Swapping side chains on a minibinder for a bacterial ribokinase

Ribokinase is the enzyme that phosphorylates ribose, the sugar found in RNA. The target here is a ribokinase from an unclassified member of the Chloroflexota, and the sequence may be only one domain of it. The binder is a minibinder of 88 residues. Every pose and every verdict below comes from computation; nothing has been measured in an assay.

Target sequence: MIIVLGRPALALPPASLPPASPPLAPRTHRDDTRGFDGRDGLDGLGALVAVATAGTGAAVQLVGSVGDDREGDEVIIRLGRAGVGHAALLRDPAGRTPVTGLEREPVPRLDAQDVELGLRYLSEVRVLVLAEPLDGEAQAVALEGARYHGAEVVALVTSGSVPDPDLADAGTVLEAPPEDLEAFVQVVARYAAGMEAGKSAAEAFREATDAVGWERADA

Starting binder: PTFEEVVAANRAAGARIELVRRVEDGKAVYEARRNGRVVLSLRQNDDGIYYLPHNGKYLSLEPDIARDLDLALAEFYRWVRAADSIPR

Backbone model:
């Protein structure tokens, strides 16, 4: 299976959310870059990648945290409707589930102990996607967990970030663009799914970029 | 399974983790302990919902599982087995 590690958000307040996606991917929907339909009212790079990964048919779990609130309940409903597993998604009573465009603090916590717990529960992990920055201890636990599982690591970083040699040594580092995030999310999802299916990193990445039309190998 | 059945299964597995039932504020608390330290627990809130506290946060269980101790203990034991399999 694929683990995506990242804290989800709602794209809109609960009263403003569109209906959740259909339980099955309709045969008439062929556009893999449909941002609104592919988001299921979710935001946060981890949630977006997890939803896109479920859309490939690959088994995916989101590890992260939400608040113990109505917004957190809505995130869980939408993850389930998108086919994203959330067995190791924590509820933080001290945090408020993020909603895009609203200031909601404090954010739900996610530390090294939480990452370790998620990696202990989930078995047969073939790919670990790090969809947000982690503190040094949490990152070390994530990378050790991936090593224990023999999982491929994909780290998603902000464009222009200072390279982290520990991430580069552990796996693939992909820079999220400031714009056109929808295409980037699809590339990551297809790349992770290809490697989970047993393709080499090079083969999986080539196929992912070709399918999306993403020509950024040297850019 | 009952708690006694979970303890028996855990013993038969040769686990390093010890399972303990205790009472706190009039409610049962189920604990997994490694070297005397609690590493996992199962608790019930005032609405009768079982959950797994962790690091000031918690894992929720599916609604049909969360209201039934035997089903909640099965899920708790799955977490215990996963935790016991990791060297530490």
């Amino acid at each position: 299976m694929i683990i995506v590690l990242g804290r989800p958000a709602l794209a809109l307040p609960p009263a403003s959310l569109p209906p959740a996606s259909p339980p099955l991917a309709p045969r008439t929907h062929r556009d893999d870059t449909r941002g609104f339909d592919g988001r299921d009212g979710l935001d946060g790079l981890g949630a977006l990648v997890a939803v896109a990964t479920a859309g490939t048919g690959a088994a995916v779990q989101l590890v992260g945290s939400v608040g113990d609130d109505r917004e957190g309940d809505e995130v869980i409903i939408r993850l389930g409707r998108a086919g994203v597993g959330h067995a190791a998604l924590l509820r933080d009573p001290a945090g408020r589930t993020p909603v895009t465009g609203l200031e909601r603090e404090p954010v739900p916590r996610l530390d090294a102990q939480d990452v370790e717990l998620g990696l202990r529960y989930l078995s047969e992990v073939r790919v670990l996607v790090l969809a947000e920055p982690l503190d040094g201890e949490a990152q070390a636990v994530a990378l050790e967990g991936a090593r224990y599982h023999g999982a491929e690591v994909v780290a998603l970083v902000t464009s222009g970030s200072v390279p982290d040699p520990d991430l580069a040594d552990a796996g693939t580092v992909l820079e999220a663009p400031p714009e056109d995030l929808e295409a980037f999310v699809q590339v990551v999802a297809r790349y992770a799914a290809g490697m989970e299916a047993g393709k080499s990193a090079a083969e999986a990445f080539r196929e992912a970029t070709d399918a999306v039309g993403w020509e950024r190998a040297d850019a | 399974p009952t708690f006694e059945e979970v303890v028996a299964a855990n013993r038969a597995a040769g686990a390093r983790i010890e399972l303990v039932r205790r009472v706190e504020d009039g409610k049962a608390v189920y604990e997994a302990r490694r070297n005397g330290r609690v590493v996992l627990s199962l608790r019930q809130n005032d609405d009768g919902i079982y959950y797994l506290p962790h690091n000031g946060k918690y894992l929720s269980l599916e609604p049909d599982i969360a209201r039934d101790l035997d089903l909640a203990l099965a899920e708790f034991y799955r977490w215990v087995r996963a935790a016991d399999s990791i060297p530490r």

The site on the target combines a short strand (L90, R91, D92), the loops around it (D68, A87 to L89, P93, R109, D111) and a helix running from Q113 to Y121. Greasy patches at L90, L117 and Y121 sit among acids (D68, D111, D114, E116) and arginines (R91, R109, R120).

The binder meets this surface with two strands, the turn between them, and its third helix. H54, N55 and G56 cover the target's D114, D111 and R109. K57, Y58 and L59 lie on strand 5, with Y58 pairing backbone to backbone with the target's R91. W79 projects from helix 3 onto the target's A88, L117 and Y121. The running best is called the incumbent, and at the outset it is this starting binder.

The first design is Y58E/R88Q. Y58 hydrogen-bonds to the target's D68 and rests against D68, R91 and P93, while R88, near the binder's C-terminus, forms a salt bridge with E116. The design is far superior by the score and becomes the incumbent. E58 keeps the backbone pairing but sits near D68, acid beside acid, and Q88 has no lasting contact. K57 adds a salt bridge with D111. The contacts at the two swapped positions don't explain the gain, and the swaps aren't separated.

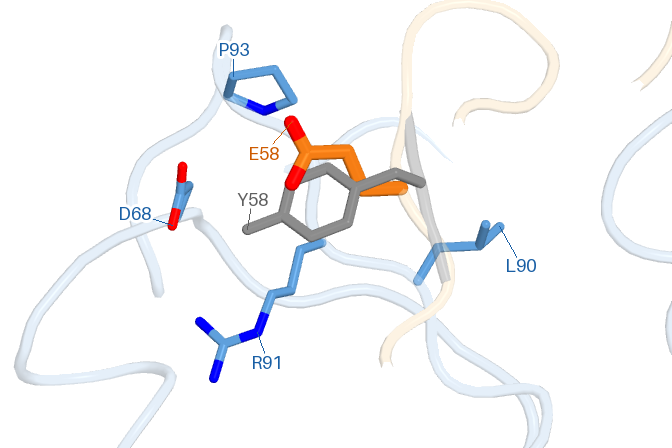
Y58E near the target's D68, L90, R91 and P93, with the old side chain in gray, the new one in orange and the target's residues in blue. Here and below, any dashes link polar atoms that lie close in one sampled model; the text counts only contacts that most of the models share.

Next comes K57L/E58N/R78N/I86R. K57 contacts the target's L90, D92, R109 and D114 and forms salt bridges with D111 and D114. R78 lies against Y121, and I86 touches E116, L117 and R120. The design is far inferior by the score, so the incumbent stays. The model doesn't settle on a reliable pose, so no new contacts can be read. Losing the lysine's charge opposite two acids may contribute.

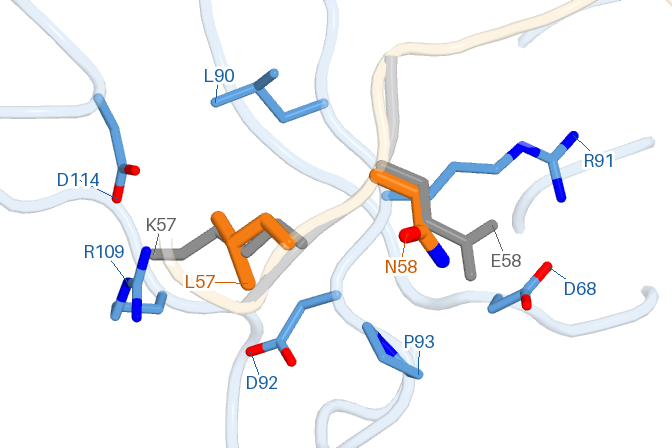
K57L and E58N, with the target's D68, L90, R91, D92, P93, R109 and D114.

W79R/S85E changes two helix 3 residues. W79 covers the target's A88, L117 and Y121, and S85 hydrogen-bonds to R120 through both its backbone and its side chain. In silico, this design underperforms the incumbent by a wide margin and is dropped. R79 reaches the backbone of A87 and still touches Y121, but loses A88 and L117; E85 has no lasting contact. A charged side chain probably suits this greasy patch poorly.

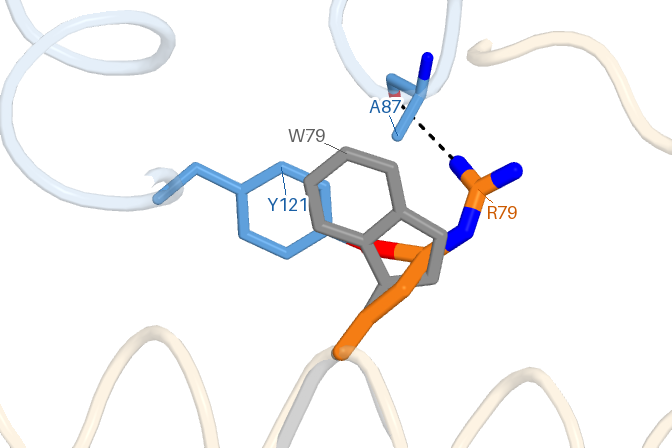
W79R beside the target's A87 and Y121, with the old binder laid onto the new pose.

N55Q/S85A tests the turn and the end of helix 3. N55 hydrogen-bonds to the target's D111 and D114 and rests on Q113; S85 holds R120 as before. The design comes out behind in the prediction, and the incumbent remains. Q55 only grazes R109 and D114, and A85 makes slight contact with R120. Both positions lose polar contacts, which alanine's side chain cannot replace; the longer glutamine seems to fit the turn less well.

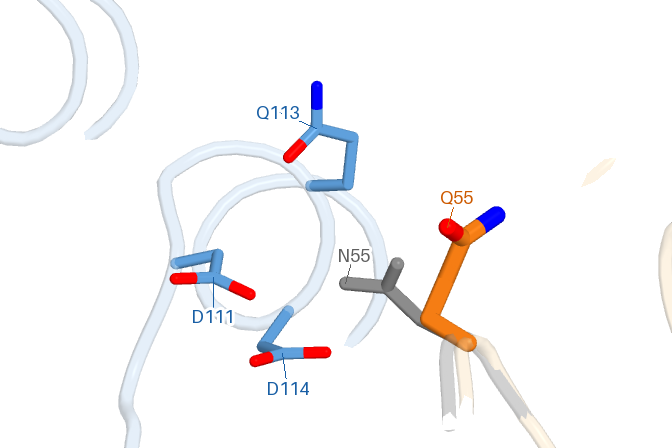
N55Q, with the target's D111, Q113 and D114.

E58Q/E75R/R78F/I86T spreads across the interface. E58 pairs with R91's backbone near D68, E75 hydrogen-bonds to the target's Y121, R78 lies on Y121, and I86 covers E116, L117 and R120. The swaps are together predicted to be strongly deleterious, and none is kept. Q58 preserves the strand pairing, but R75 loses its contact, F78 moves to A87, and T86 keeps only R120. Threonine's smaller, more polar side chain may cover the greasy part of this edge less well.

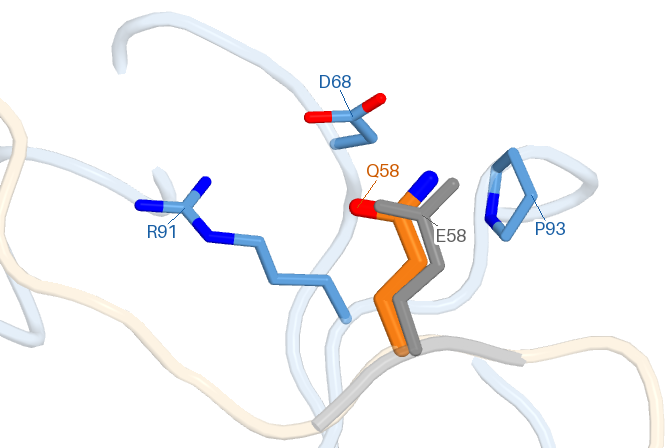
E58Q, with the target's D68, R91 and P93.

E58D/E62D/R78G/I86G trims side chains at four positions. E58, R78 and I86 have the roles just described, while E62, in a loop, only brushes the target's H86. This design is inferior by the score, though not drastically, and the incumbent holds. D58 keeps the backbone pairing and D62 changes little, but G78 and G86 leave only traces of contact with Y121 and R120. Glycine has no side chain to cover them, a likely part of the loss.

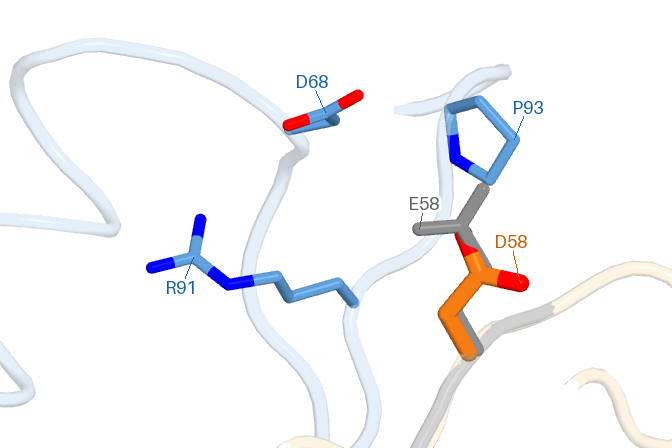
E58D, with the target's D68, R91 and P93.

K57G/A83M removes one side chain and enlarges another. K57 bridges the target's D111 and D114, and A83, on helix 3, lightly touches L117. The pair is predicted to impair binding severely, so it goes no further. M83 does settle against L117, but G57 merely grazes R91 and P93, and L59 loses A88. The likeliest reason is the missing positive charge between the acids, though the two swaps are not separated.

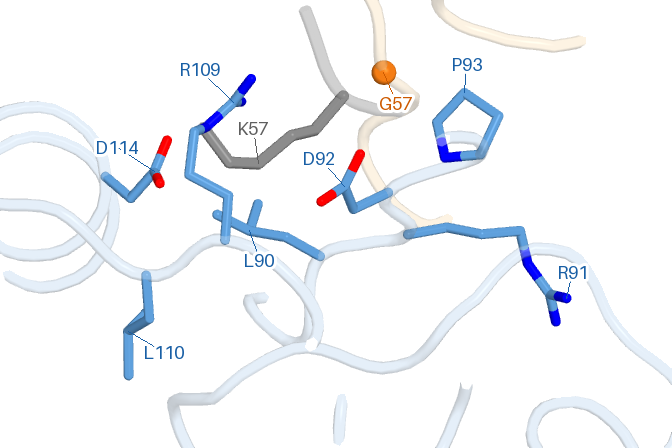
K57G, with the target's L90, R91, D92, P93, R109, L110 and D114.

G56Y/K57N/E58Q/S85D alters the turn, strand 5 and helix 3. G56 hydrogen-bonds through its backbone to the target's R109, K57 holds its acids, E58 pairs with R91, and S85 holds R120. The design comes out behind in the prediction and is set aside. Yet contacts multiply: Y56 rests on R109, N57 hydrogen-bonds to D114, and D85 gains a salt bridge with R120 and reaches Y148. Asparagine carries no charge to match K57's salt bridges, which may outweigh the additions.

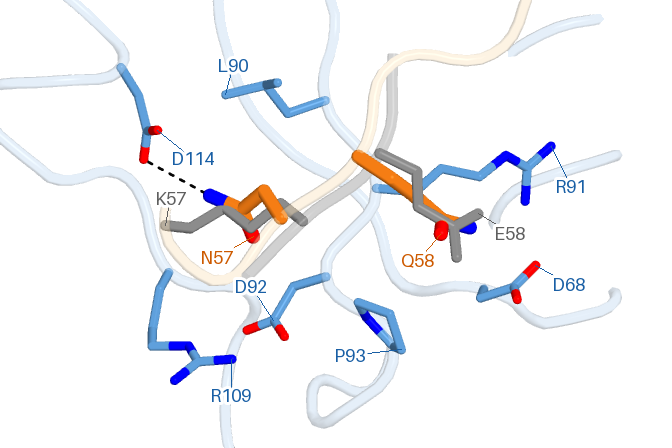
K57N and E58Q, with the target's D68, L90, R91, D92, P93, R109 and D114.

K57A/E58R/L59N/E75S rewrites strand 5 and one helix position. K57 and E58 are in their usual places, L59 covers the target's A88 and L90, and E75 hydrogen-bonds to Y121. By the score this is far inferior, and the incumbent is unchanged. R58 gains a salt bridge with D68, but sits close to R91, another positive charge. A57, N59 and S75 keep only slight contacts. Losing charge at 57 and greasy bulk at 59 plausibly costs more than the new bridge returns.

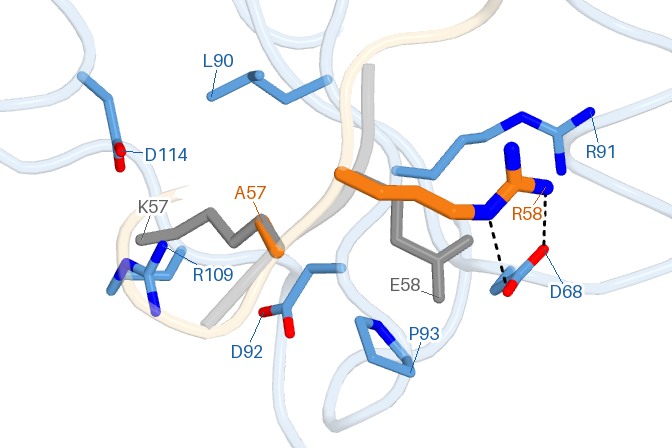
K57A and E58R, with the target's D68, L90, R91, D92, P93, R109 and D114.

E62D/R78N/W79I/P87R centers on helix 3 and the tail after it. R78 rests on the target's Y121, W79 spans A88, L117 and Y121, and E62 and P87 lightly touch H86 and R120. Together the swaps are predicted to be highly deleterious, and all four are discarded. I79 holds only Y121, N78 and D62 lose contact, and R87 faces R120 with the same charge. Isoleucine is greasy but smaller than tryptophan, so it probably leaves part of the patch open.

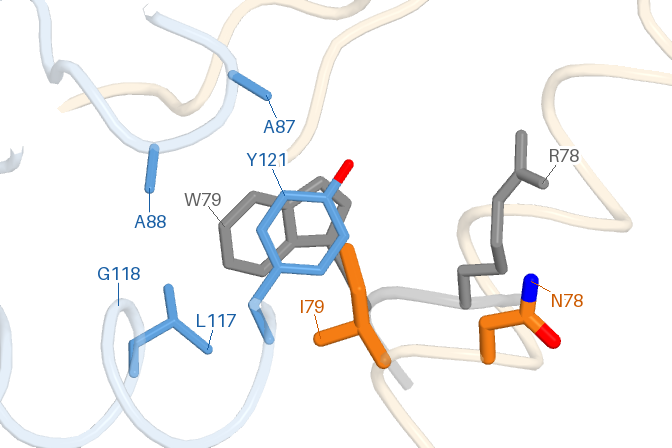
W79I and R78N, with the target's A87, A88, L117, G118 and Y121.

E58Y/S60D/W79R/S85E returns a tyrosine to position 58 among other changes. E58 lies near the target's D68, S60 hydrogen-bonds to R91, W79 covers its greasy patch, and S85 holds R120. The design underperforms badly in silico, leaving the incumbent in place. Y58 regains D68, R91 and P93, and D60 forms a salt bridge with R91. But R79 again gives up A88 and L117, and E85 trades R120 for Y148. W79R/S85E also accompanied a large loss earlier, so that pair is the likelier problem.

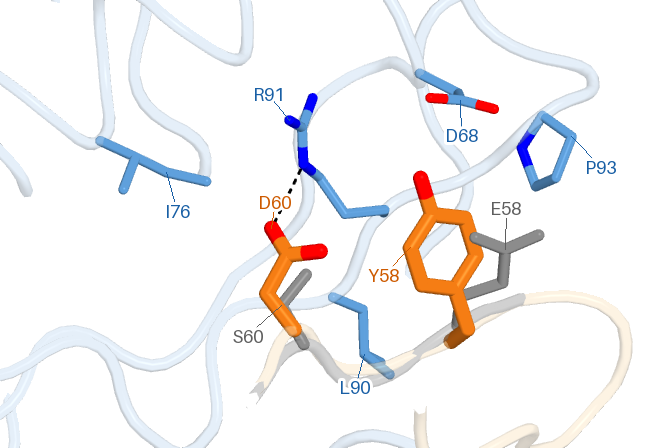
E58Y and S60D, with the target's D68, I76, L90, R91 and P93.

K57R/L59Y/S60I/P87R makes four swaps, two of them on strand 5. K57 bridges the target's D111 and D114, L59 covers A88 and L90, S60 hydrogen-bonds to R91, and P87 grazes R120. The combination is predicted to be neutral, and the incumbent stays. R57 keeps both salt bridges, Y59 keeps both greasy contacts, I60 rests on R91, and R87 has no lasting contact. Positive charge at 57 and bulk at 59 both survive, which fits the even result.

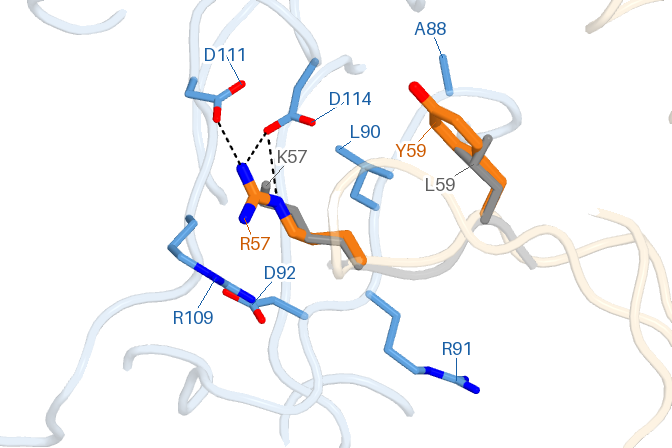
K57R and L59Y, with the target's A88, L90, R91, D92, R109, D111 and D114.

E58Q/L59I is confined to strand 5. E58 pairs with the target's R91 near D68, and L59 touches A88 and L90. The prediction puts this design level with the incumbent, which is therefore retained. Q58 keeps the pairing and rests on P93, while I59 keeps L90 but not A88. Isoleucine is about as greasy as leucine, so little may have changed where it matters.

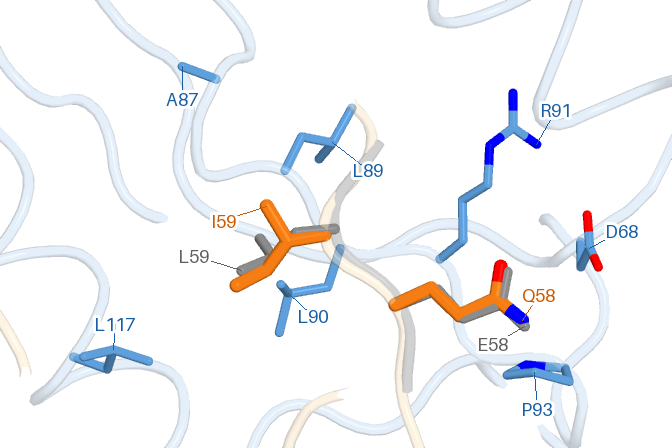
E58Q and L59I, with the target's D68, A87, L89, L90, R91, P93 and L117.

N55Y/E58Q puts an aromatic ring in the turn. N55 hydrogen-bonds to the target's D111 and D114 and rests on Q113, and E58 is as before. This design is predicted to impair binding by a large margin, and the incumbent carries on. Y55 retains only Q113, Q58 keeps its pairing, and L59 drops A88. Since E58Q was harmless beside L59I, N55Y is the likelier cause, perhaps because the bulky ring gives up both bonds to the acids.

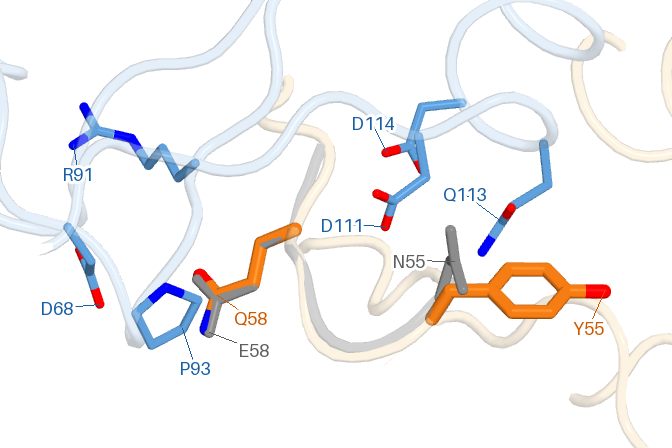
E58Q and N55Y, with the target's D68, R91, P93, D111, Q113 and D114.

E58A/E75W shortens one side chain and enlarges another. E58 pairs with the target's R91, and E75 hydrogen-bonds to Y121. The design lands far behind in the prediction and is not adopted. A58 keeps the pairing, but W75 finds no lasting contact. Elsewhere, G56 loses R109, K57 loses D111, and A82 loses R120. A bulky tryptophan at 75 may disturb its surroundings, though the contacts cannot say which swap is responsible.

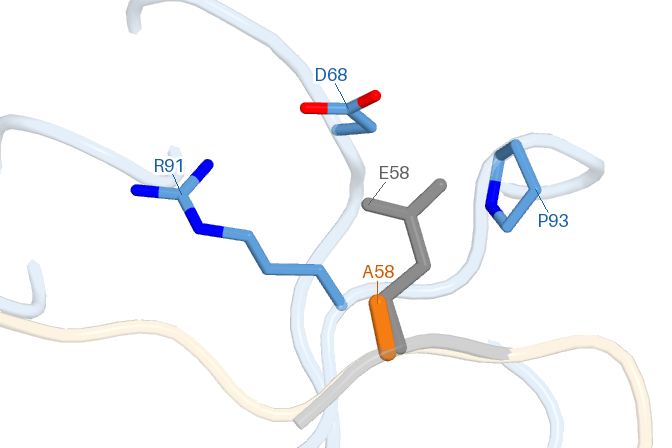
E58A, with the target's D68, R91 and P93.

N55Q/K57L/L59E/W79F touches four contact positions at once. N55 and K57 engage the target's D111 and D114, L59 covers A88 and L90, and W79 lies over A88, L117 and Y121. It is far inferior by the score, so the incumbent survives. No trustworthy pose emerges, and the new contacts remain unknown. K57L removes a charge facing acids while L59E puts one against a greasy surface, a poor exchange on simple chemistry.

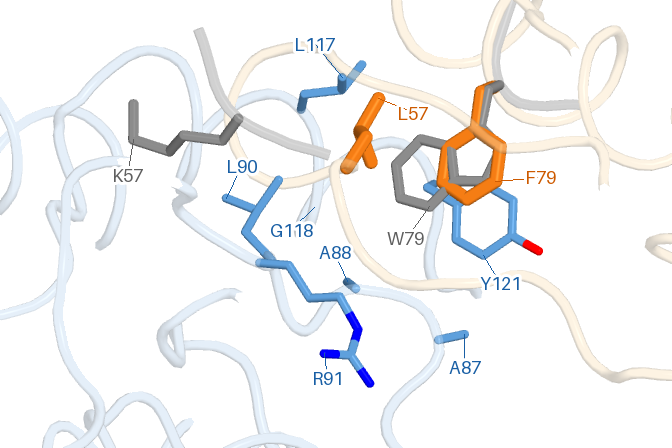
K57L and W79F laid onto the earlier design's pose, with the target's A87, A88, L90, R91, L117, G118 and Y121.

Q44E/E58Y/L59F/R81Q combines two strand 5 swaps with two away from the contacts. E58 sits near the target's D68, L59 covers A88 and L90, and neither Q44 nor R81 has a lasting contact. The design outperforms the incumbent in silico by a clear margin and replaces it, with all four swaps carried forward. Y58 recovers its hydrogen bond to D68 and its contacts with R91 and P93, F59 keeps A88 and L90, and H54 now hydrogen-bonds to D114. Replacing an acid near D68 with a neutral aromatic may help, but no single swap can be credited.

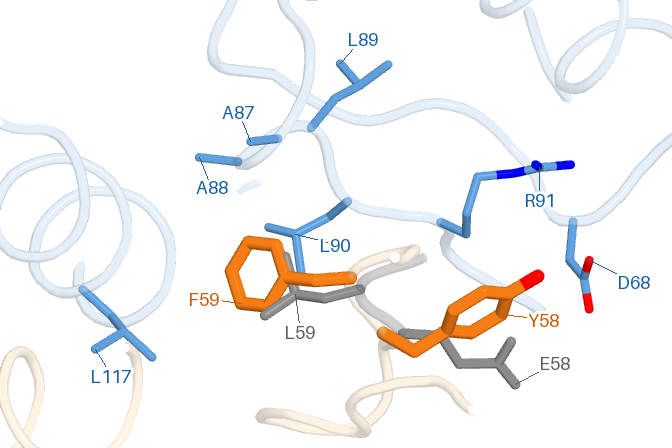
E58Y and L59F, with the target's D68, A87, A88, L89, L90, R91 and L117.

H54Q/S60L/W79Q/A83K starts from that new incumbent. H54 hydrogen-bonds to the target's D114 and rests on D114 and L117, S60 brushes A87 and R91, W79 covers A88, L117 and Y121, and A83 grazes L117. The swaps are together predicted to be strongly deleterious, and the incumbent stands. Q54 keeps only L117 and Q79 only Y121, though L60 rests on R91 and K83 on L117. Polar glutamine is probably a weak substitute for tryptophan on a greasy patch.

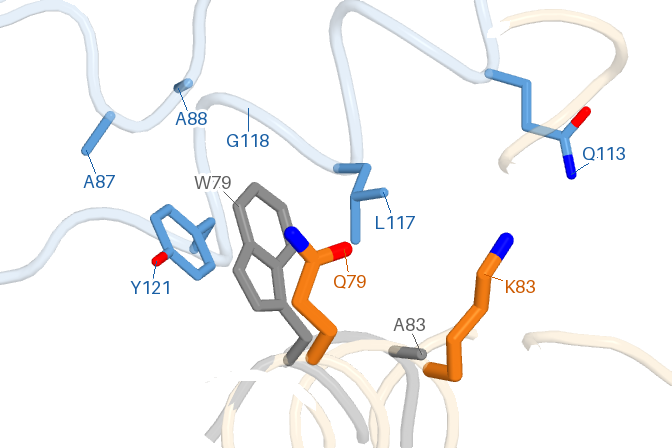
W79Q and A83K, with the target's A87, A88, Q113, L117, G118 and Y121.

The overall best is therefore Q44E/E58Y/L59F/R81Q, built on the earlier Y58E/R88Q design. Position 58 is back to its original tyrosine, so the net changes from the start are Q44E, L59F, R81Q and R88Q. By the score it is far superior to the starting binder.

Final design: PTFEEVVAANRAAGARIELVRRVEDGKAVYEARRNGRVVLSLRENDDGIYYLPHNGKYFSLEPDIARDLDLALAEFYRWVQAADSIPQ

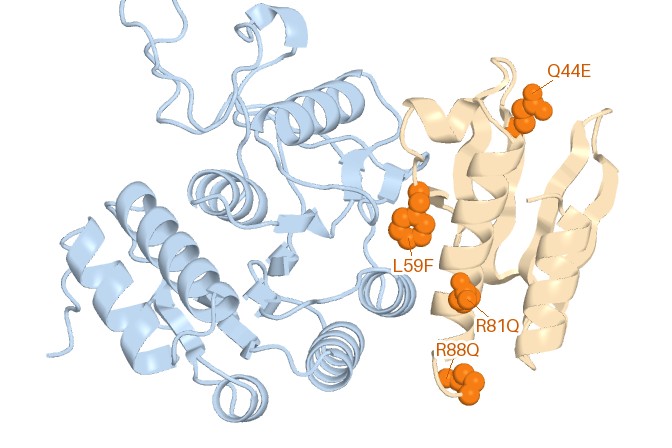
The whole final complex, with the target in pale blue, the binder in pale orange and the side chains that differ from the start as orange spheres.

What does this target want from a binder? The predictions favor a long, positively charged side chain at 57, facing the target's D111 and D114. Arginine appears in a neutral design, while leucine, glycine, asparagine and alanine appear only in losing ones. At 55, they favor a compact asparagine that bonds to the same two acids; designs with glutamine or tyrosine there fall behind.

Position 59 calls for greasy bulk against the target's L90, usually with A88. Leucine, isoleucine, tyrosine and phenylalanine all appear in competitive designs, whereas asparagine and glutamate accompany large losses. At 79, tryptophan spans A88, L117 and Y121, and every design replacing it falls far behind, though always with other swaps present.

Other positions deserve more caution. Position 58 pairs with R91 through its backbone, and its best side chain depends on context: glutamate, glutamine and tyrosine all appear in designs that hold level or gain. H54, E75, R78, S85 and I86 look worth keeping, but their replacements were never tested alone. The benefit of Q44E, R81Q and R88Q, none of which makes a lasting contact, remains unexplained.

What the predictions advise against is removing the charge at 57, putting polar or charged groups on the greasy patches, and counting contacts as proof of progress. Several losing designs gained new salt bridges or hydrogen bonds while giving up contacts in the core of the interface.